Researcher: Here is the starting design, a 68-residue minibinder: DDPNSPAAKMQRIANFLLRFYNVVVKPESPPTRAQLRRLRRLHRRLEREGVMDPEDLRTVDRMLDEYQ

Its target is a DUF4312 family protein from Paenibacillus: MFHVWEQKIDIEGKGESKGAAFQQALSAMKRKLTQELPDVLLQIEPQNVEVLSAKETRYTERFLGLFFPRVRARYEVRVRIHIKIRAVKLDEIAFEQQTESLSPPQRILHLR

This is the structural model for those sequences.
């Protein structure tokens, strides 16, 4: 019925600040788990984070063609997140089947 | 092993943001006054150490102030 387990997930994030890059990684983690797990996810608890790599790239952004150059930063992080997941396994739920009968003529006509 | 390396600084930011997320952004219950106070102390420490970007500092400050 309810299942609780822990796993590690490696995920990347990008942003214009260190905080934004990590927040994007957390959002990507949630999307990946939701897409890849067949169960109803009740709770995803990040327990711990390990930074596997962190990169800062600086570049010049020009506005109005050649005027007003600005130095910008891009942060790219790769993190390993320990997560605790609580979910309901749908294939372990016993659903009571209840079928409304069609009228006898309709059932005969739709037989294949 | 260097506590001032870029990786060590990023690790401290990530640890803080994970705790901030679990206490403030996605709490199972409203955060306690003690939890908020501890977050404020840690935030001030990271600010003094120069590890947080100004944009992130302002965002965290704004969100913590909403609980006063």
């Amino acid at each position: 019925m309810f299942h609780v387990w822990e796993q590690k997930i490696d995920i990347e994030g990008k942003g214009e600040s260190k905080g934004a890059a990590f927040q994007q990684a957390l959002s990507a983690m949630k999307r990946k788990l939701t897409q890849e797990l067949p169960d109803v996810l009740l709770q995803i608890e990040p327990q711990n984070v390990e930074v596997l790599s962190a990169k800062e790239t600086r570049y010049t952004e020009r506005f109005l063609g050649l005027f007003f150059p600005r130095v910008r930063a891009r942060y790219e992080v790769r993190v390993r997140i320990h997560i605790k997941i609580r979910a309901v396994k749908l294939d372990e739920i016993a659903f009571e089947q209840q079928t409304e009968s069609l009228s006898p003529p309709q059932r005969i006509l739709h037989l294949r | 092993d260097d506590p001032n390396s870029p990786a060590a600084k990023m690790q401290r930011i990530a640890n803080f943001l994970l705790r901030f997320y679990n206490v403030v952004v996605k709490p199972e219950s409203p955060p306690t006054r003690a939890q908020l106070r501890r977050l404020r102390r840690l935030h001030r420490r990271l600010e003094r150490e120069g590890v947080m970007d100004p944009e992130d500092l302002r965002t965290v400050d704004r969100m913590l102030d909403e609980y006063q």

How does the binder sit?

Modeller: Its first helix lays Met10, Ala14, Leu17 and Leu18 over a largely nonpolar patch that includes target Phe22, Pro46, Val49 and Val51. Binder Gln11 and Asn22 hydrogen-bond to the backbone of the target's strands. Binder Asp53, in a loop, and Asp56, in helix 3, meet target Ser17, Lys18 and Gly19 at the start of a helix. All structures here are computed, and the effects on binding are predicted from those models rather than measured.

Researcher: What do E28Q in a loop and L57I in helix 3 do?

Modeller: They are predicted to improve binding, making this variant the incumbent, the design that further mutations build on. Gln28 keeps the hydrogen bond to target Gln43 while shedding a negative charge near target Glu45. That plausibly relieves repulsion, though Ile57 could contribute despite making no lasting target contact.

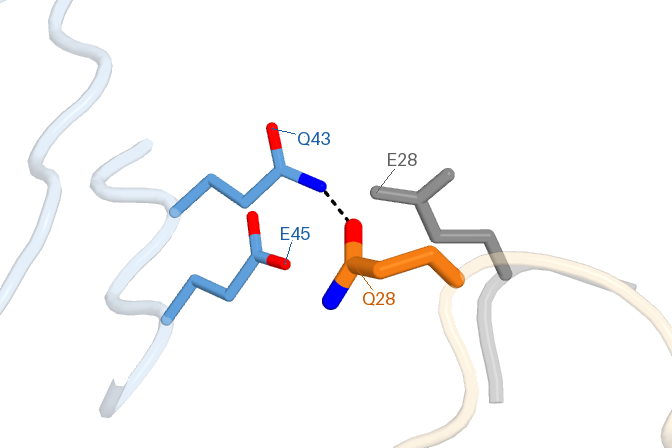
E28Q beside target Gln43 and Glu45, with the old side chain gray, the new one orange and target residues blue. In every panel, a dashed line is a polar contact in that particular model; only those that persist from model to model count as bonds in the text.

Researcher: How about N15L in helix 1, with Q28E?

Modeller: The predicted effect is strongly negative. Asn15 only grazes target Val49, yet the variant has no reliable placement. Glu28 restores the charge near target Glu45, but the starting design accommodates that, so suspicion leans toward Leu15.

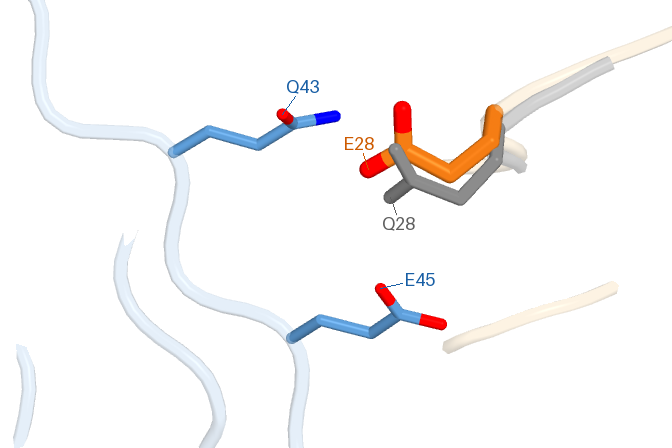
Q28E overlaid on the earlier pose, near target Gln43 and Glu45.

Researcher: And Q11K with L17K, both in helix 1?

Modeller: These are predicted to impair binding severely, leaving the pose uncertain. Gln11 bonds to the backbone of target Val49 and Val51, while Leu17 rests against target Gly19 and Phe22. Lysine probably suits neither role: its side chain cannot accept hydrogen bonds, and its charge is costly to bury.

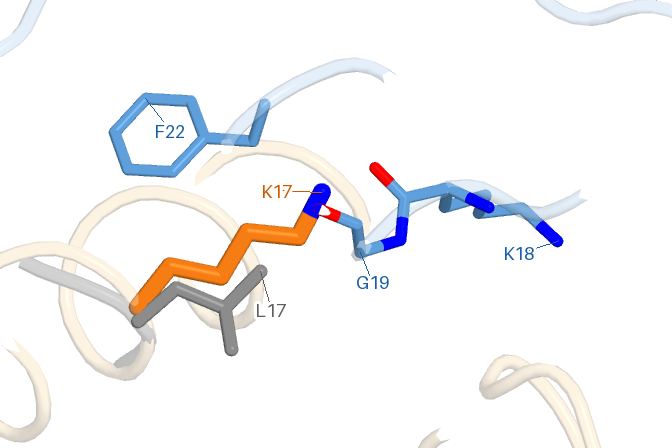
L17K overlaid on the earlier pose, with target Lys18, Gly19 and Phe22.

Researcher: Further along that helix, what of L18A and Y21L?

Modeller: Binding is predicted to diminish sharply, and no dependable complex emerges. In the incumbent, Leu18 covers target Pro46, Asn48 and Val49, and Tyr21 lies against target Leu26 and Pro46. Smaller side chains may leave this surface poorly covered, though either mutation could dominate.

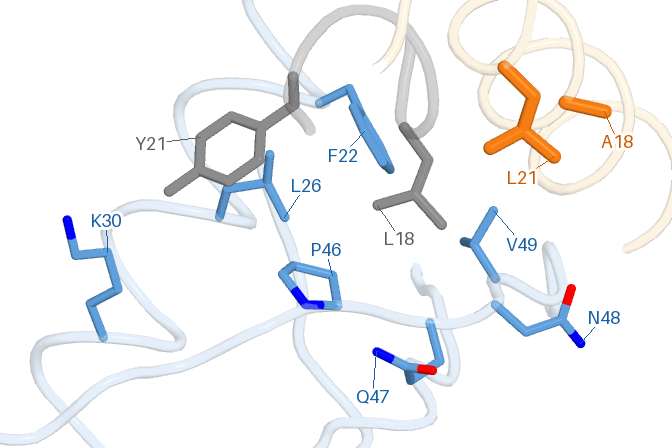
L18A and Y21L overlaid on the earlier pose, around target Leu26, Pro46, Asn48 and Val49.

Researcher: What does N22Y do alone?

Modeller: It is predicted to impair binding greatly. Asn22, in helix 1, hydrogen-bonds to the backbone of target Pro46. With tyrosine the binder finds no convincing position, perhaps because a bulky ring cannot reproduce the amide's short reach.

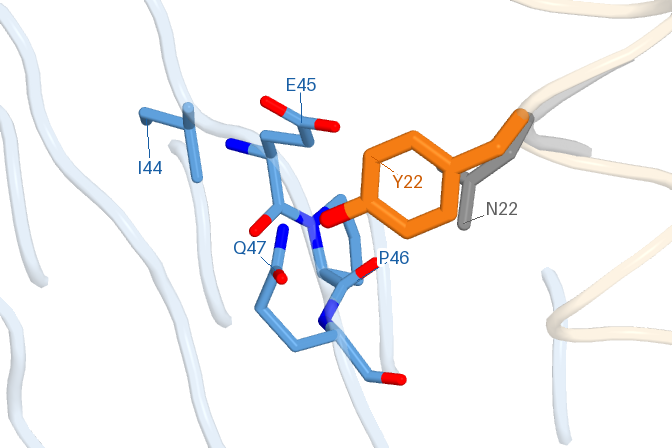
N22Y overlaid on the earlier pose, beside target Glu45, Pro46 and Gln47.

Researcher: What happens with L17Q and D56N?

Modeller: The predicted effect is heavily negative, with the pose unresolved. Gln17 puts a polar group where leucine meets target Phe22. Asp56 bonds to target Ser17 and the backbone of Lys18 and Gly19, and helix starts generally favor a negative charge, which asparagine lacks. Either change could be responsible.

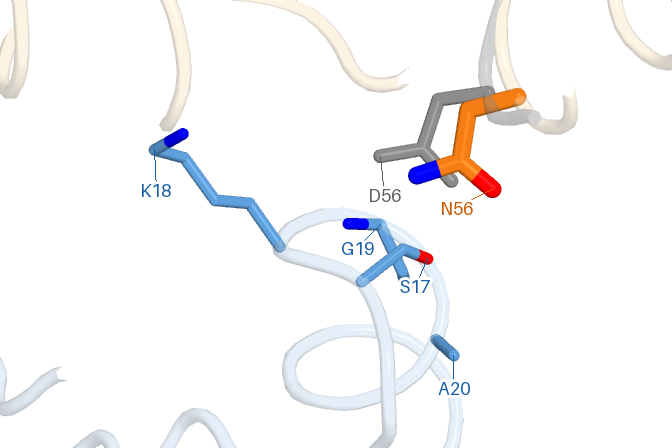
D56N overlaid on the earlier pose, by target Ser17, Lys18 and Gly19.

Researcher: And L18M with D65N in helix 3?

Modeller: This pair is predicted to diminish binding substantially, and the binder cannot be placed with confidence. Flexible methionine may fit target Pro46, Asn48 and Val49 less snugly than branched leucine. Asp65 has no stable target contact, but an indirect effect remains possible.

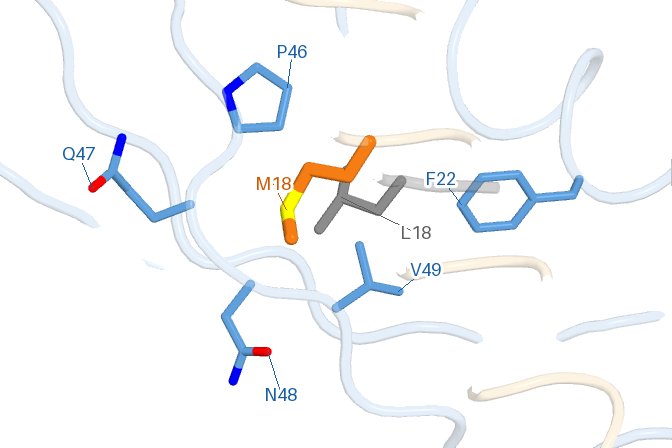
L18M among target Phe22, Pro46, Asn48 and Val49.

Researcher: How does Q11A fare alongside A14M?

Modeller: Together they are predicted to impair binding severely. Alanine cannot make Gln11's side-chain bonds to the backbone of target Val49 and Val51, a likely cost. Ala14 sits against target Phe22 and Val49, but without a trustworthy pose, methionine's own effect there is unclear.

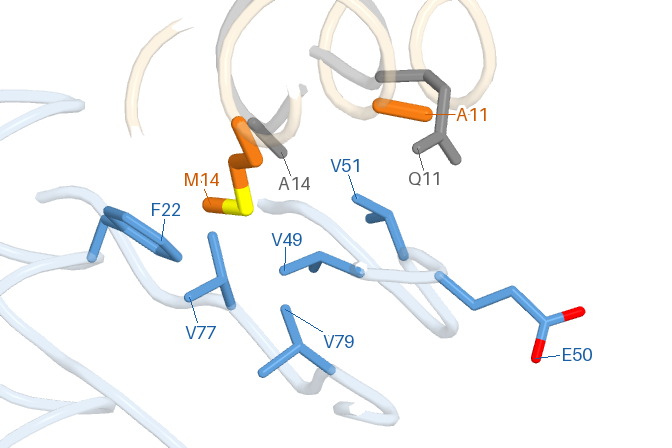
A14M and Q11A near target Phe22, Val49 and Val51.

Researcher: What about D56Y by itself?

Modeller: Its predicted effect is strongly negative, and no clear binding mode remains. A large neutral ring probably cannot replace aspartate's close hydrogen bonds to target Ser17 and the neighboring backbone.

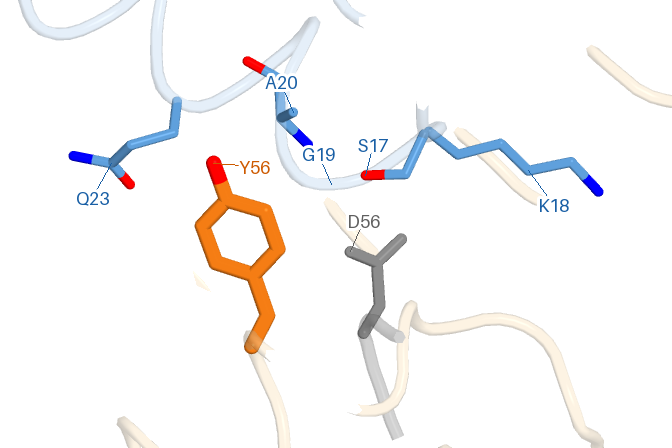
D56Y beside target Ser17, Lys18, Gly19 and Gln23.

Researcher: And next door in helix 3, E55S?

Modeller: That is predicted to boost binding, and it joins the incumbent. Glu55 has no persistent target contact, whereas Ser55 brushes target Ser17. The backbone of the binder's own Val51 also gains a hydrogen bond to target Lys18, suggesting that the smaller residue lets this region settle better.

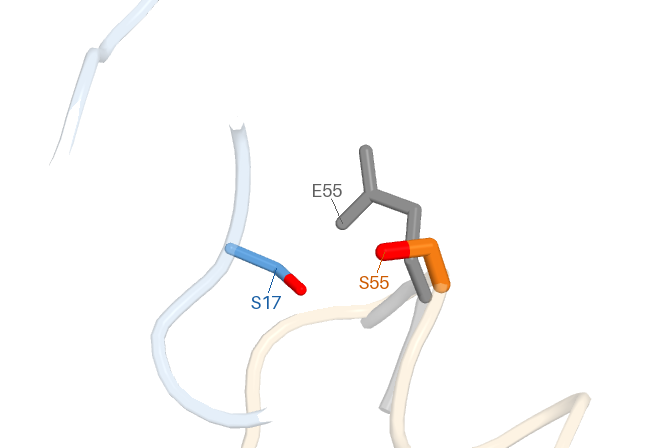
E55S next to target Ser17.

Researcher: What does D56E do?

Modeller: Binding is predicted to diminish greatly. Glu56 retains the bonds to target Ser17 and the Gly19 backbone. However, binder Asp53 loses its packing against target Ser17, along with its salt bridge and backbone bond to target Lys18. The longer side chain apparently keeps its own partners at its neighbor's expense.

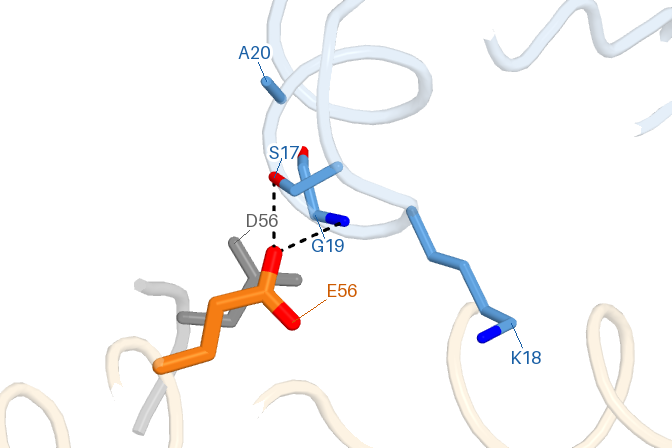
D56E with target Ser17, Lys18, Gly19 and Ala20.

Researcher: What about A14M with the loop mutation K26A?

Modeller: The predicted effect is strongly positive, and both enter the incumbent. Met14 keeps alanine's contacts with target Phe22 and Val49 and extends to target Lys18 and Val51, although binder Met10 and Gln11 give up some packing. Position 26 has no steady partner before or after. Better nonpolar filling is the likely explanation, but neither mutation is isolated. This also points toward Q11A as the liability in the earlier pairing.

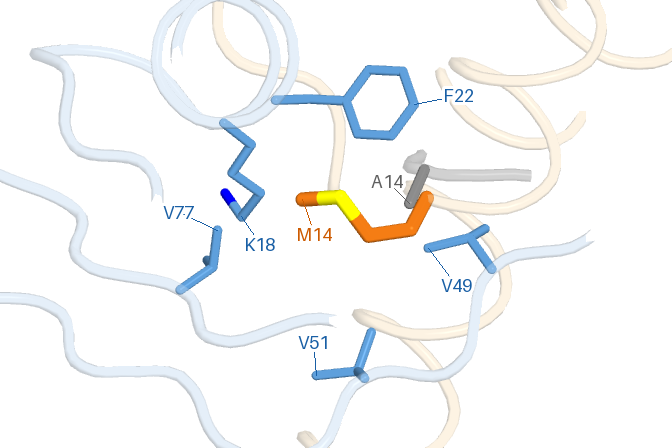
A14M among target Lys18, Phe22, Val49 and Val51.

Researcher: How do L18F and D56E fare together?

Modeller: They are predicted to impair binding heavily, with no credible pose. D56E is already unfavorable alone, so phenylalanine's share is unknown. Its ring might crowd the space Leu18 occupies against target Phe22, Pro46, Asn48 and Val49.

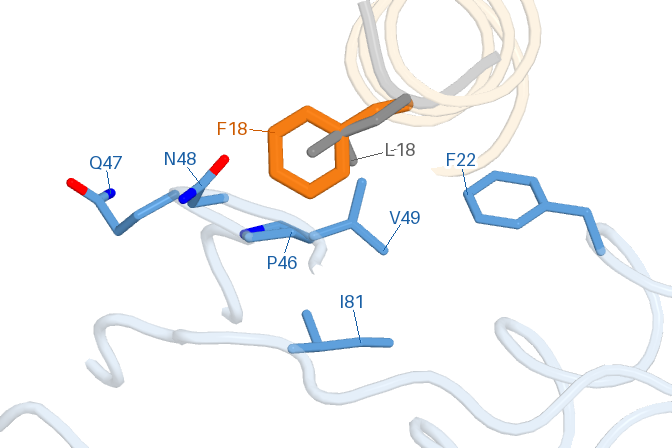
L18F beside target Phe22, Pro46, Asn48 and Val49.

Researcher: And M10A with Y21F?

Modeller: A large negative effect is predicted, and the placement becomes uncertain. Alanine lacks Met10's reach to target Lys18, Val51 and Ala54. Phenylalanine keeps Tyr21's ring but drops the hydroxyl that bonds to target Lys30. Either loss may matter.

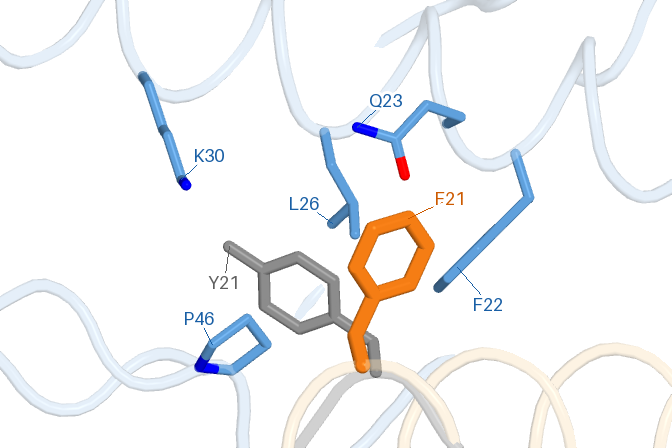
Y21F overlaid on the earlier pose, near target Leu26, Lys30 and Pro46.

Researcher: What of L17E with V51D in the binder's loop?

Modeller: They are predicted to diminish binding sharply, leaving no reliable complex. Glu17 would put a charge against target Gly19 and Phe22, probably a poor substitute for leucine. Binder Val51 bonds to target Lys18 through its backbone, so that contact says little about aspartate's effect.

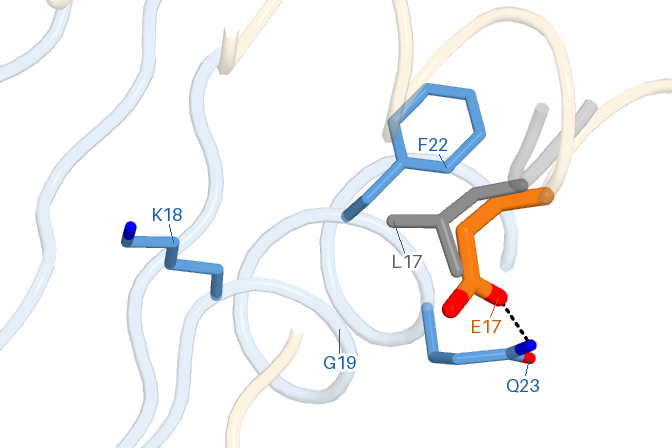
L17E by target Lys18, Gly19, Phe22 and Gln23.

Researcher: What happens with M14F and S55R?

Modeller: The predicted effect is negative, so the incumbent stays. Phe14 reaches target Val77 and Val79 but leaves Lys18, while Arg55 leans on target Ser17 and forms a salt bridge with target Glu16. Meanwhile, binder Leu17 loses target Gly19, and binder Asp53 loses target Tyr75. The bulkier residues may shift the binder enough to outweigh their new contacts.

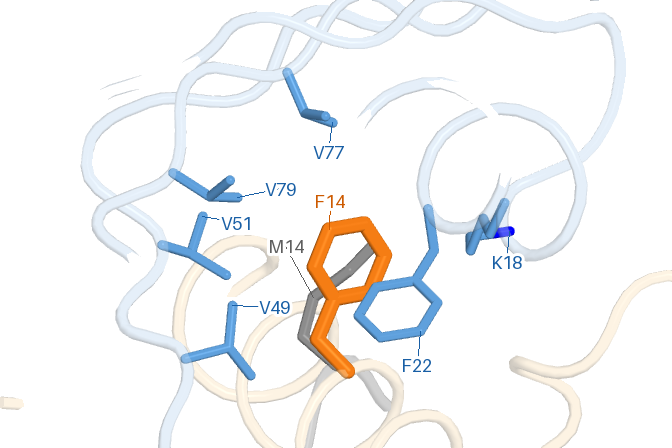
M14F among target Phe22, Val49, Val51, Val77 and Val79.

Researcher: And N15T with D53P?

Modeller: This variant is predicted to impair binding severely, and its pose is unresolved. Proline removes the carboxylate that pairs with target Lys18, and may disturb the loop's contacts with target Ser17 and Tyr75. That seems costlier than altering Asn15's glancing contact with target Val49, though threonine can also weaken a helix.

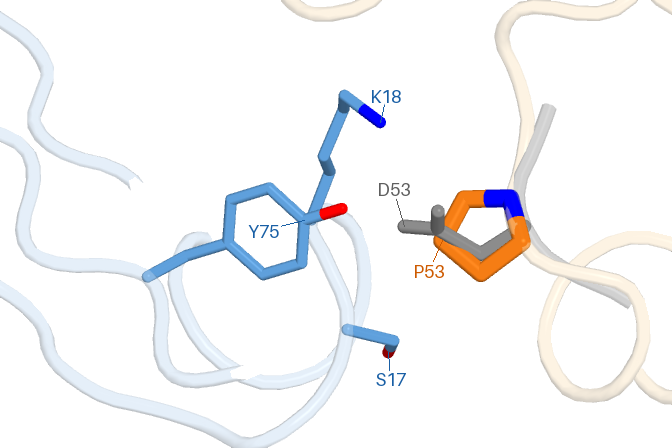
D53P overlaid on the earlier pose, with target Ser17, Lys18 and Tyr75.

Researcher: What does Q11V do alone?

Modeller: It is predicted to diminish binding greatly, with no dependable placement. Valine's side chain cannot hydrogen-bond to the backbone of target Val49 and Val51. This supports the inference from the lysine and alanine variants that glutamine's amide matters here.

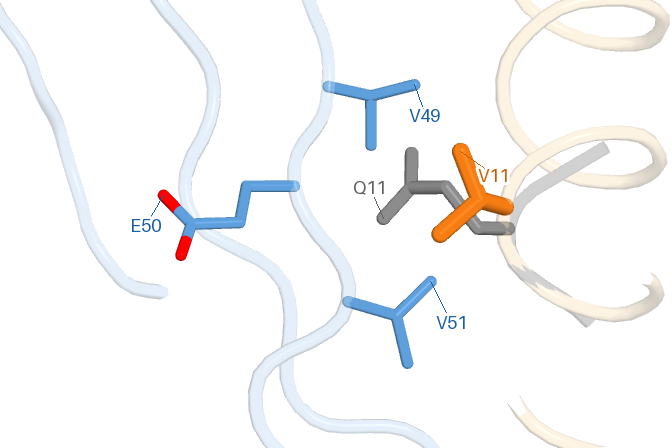
Q11V overlaid on the earlier pose, along target Val49, Glu50 and Val51.

Researcher: Which design ranks highest overall?

Modeller: The incumbent carrying A14M, K26A, E28Q, E55S and L57I, which together are predicted to improve binding greatly over the start. Its modelled interface is confident, and its sequence is: DDPNSPAAKMQRIMNFLLRFYNVVVAPQSPPTRAQLRRLRRLHRRLEREGVMDPSDIRTVDRMLDEYQ

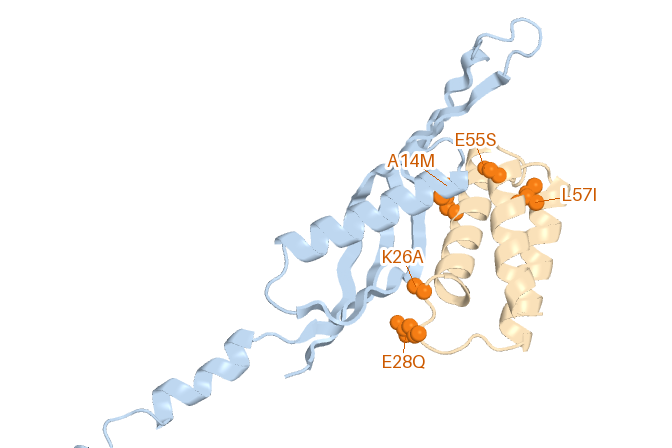
The whole final complex, with the target pale blue, the binder pale orange and side chains that differ from the start as orange spheres.

Researcher: So what does this target want from a binder?

Modeller: The predictions favor a nonpolar helix face, with binder Met10, Met14, Leu17 and Leu18 covering the patch around target Phe22, Val49 and Val51. Beside it, they favor amides at binder positions 11 and 22 to bond to strand backbone, tyrosine at 21 to reach target Lys30, and neutral glutamine at 28 near target Glu45. Where the target's helix begins, they favor aspartates at binder positions 53 and 56, with a small serine at 55.

The clearest things to avoid, judging from single mutations, are valine at 11, tyrosine at 22 and a larger residue at 56, even one with the same charge. Paired mutations argue more tentatively against polar or charged residues at 17, reshaping Leu18, trimming Met10 or Tyr21, and proline at 53. Added bulk appears useful where it fills nonpolar space while leaving the hydrogen bonds of Gln11, Asp53 and Asp56 in place.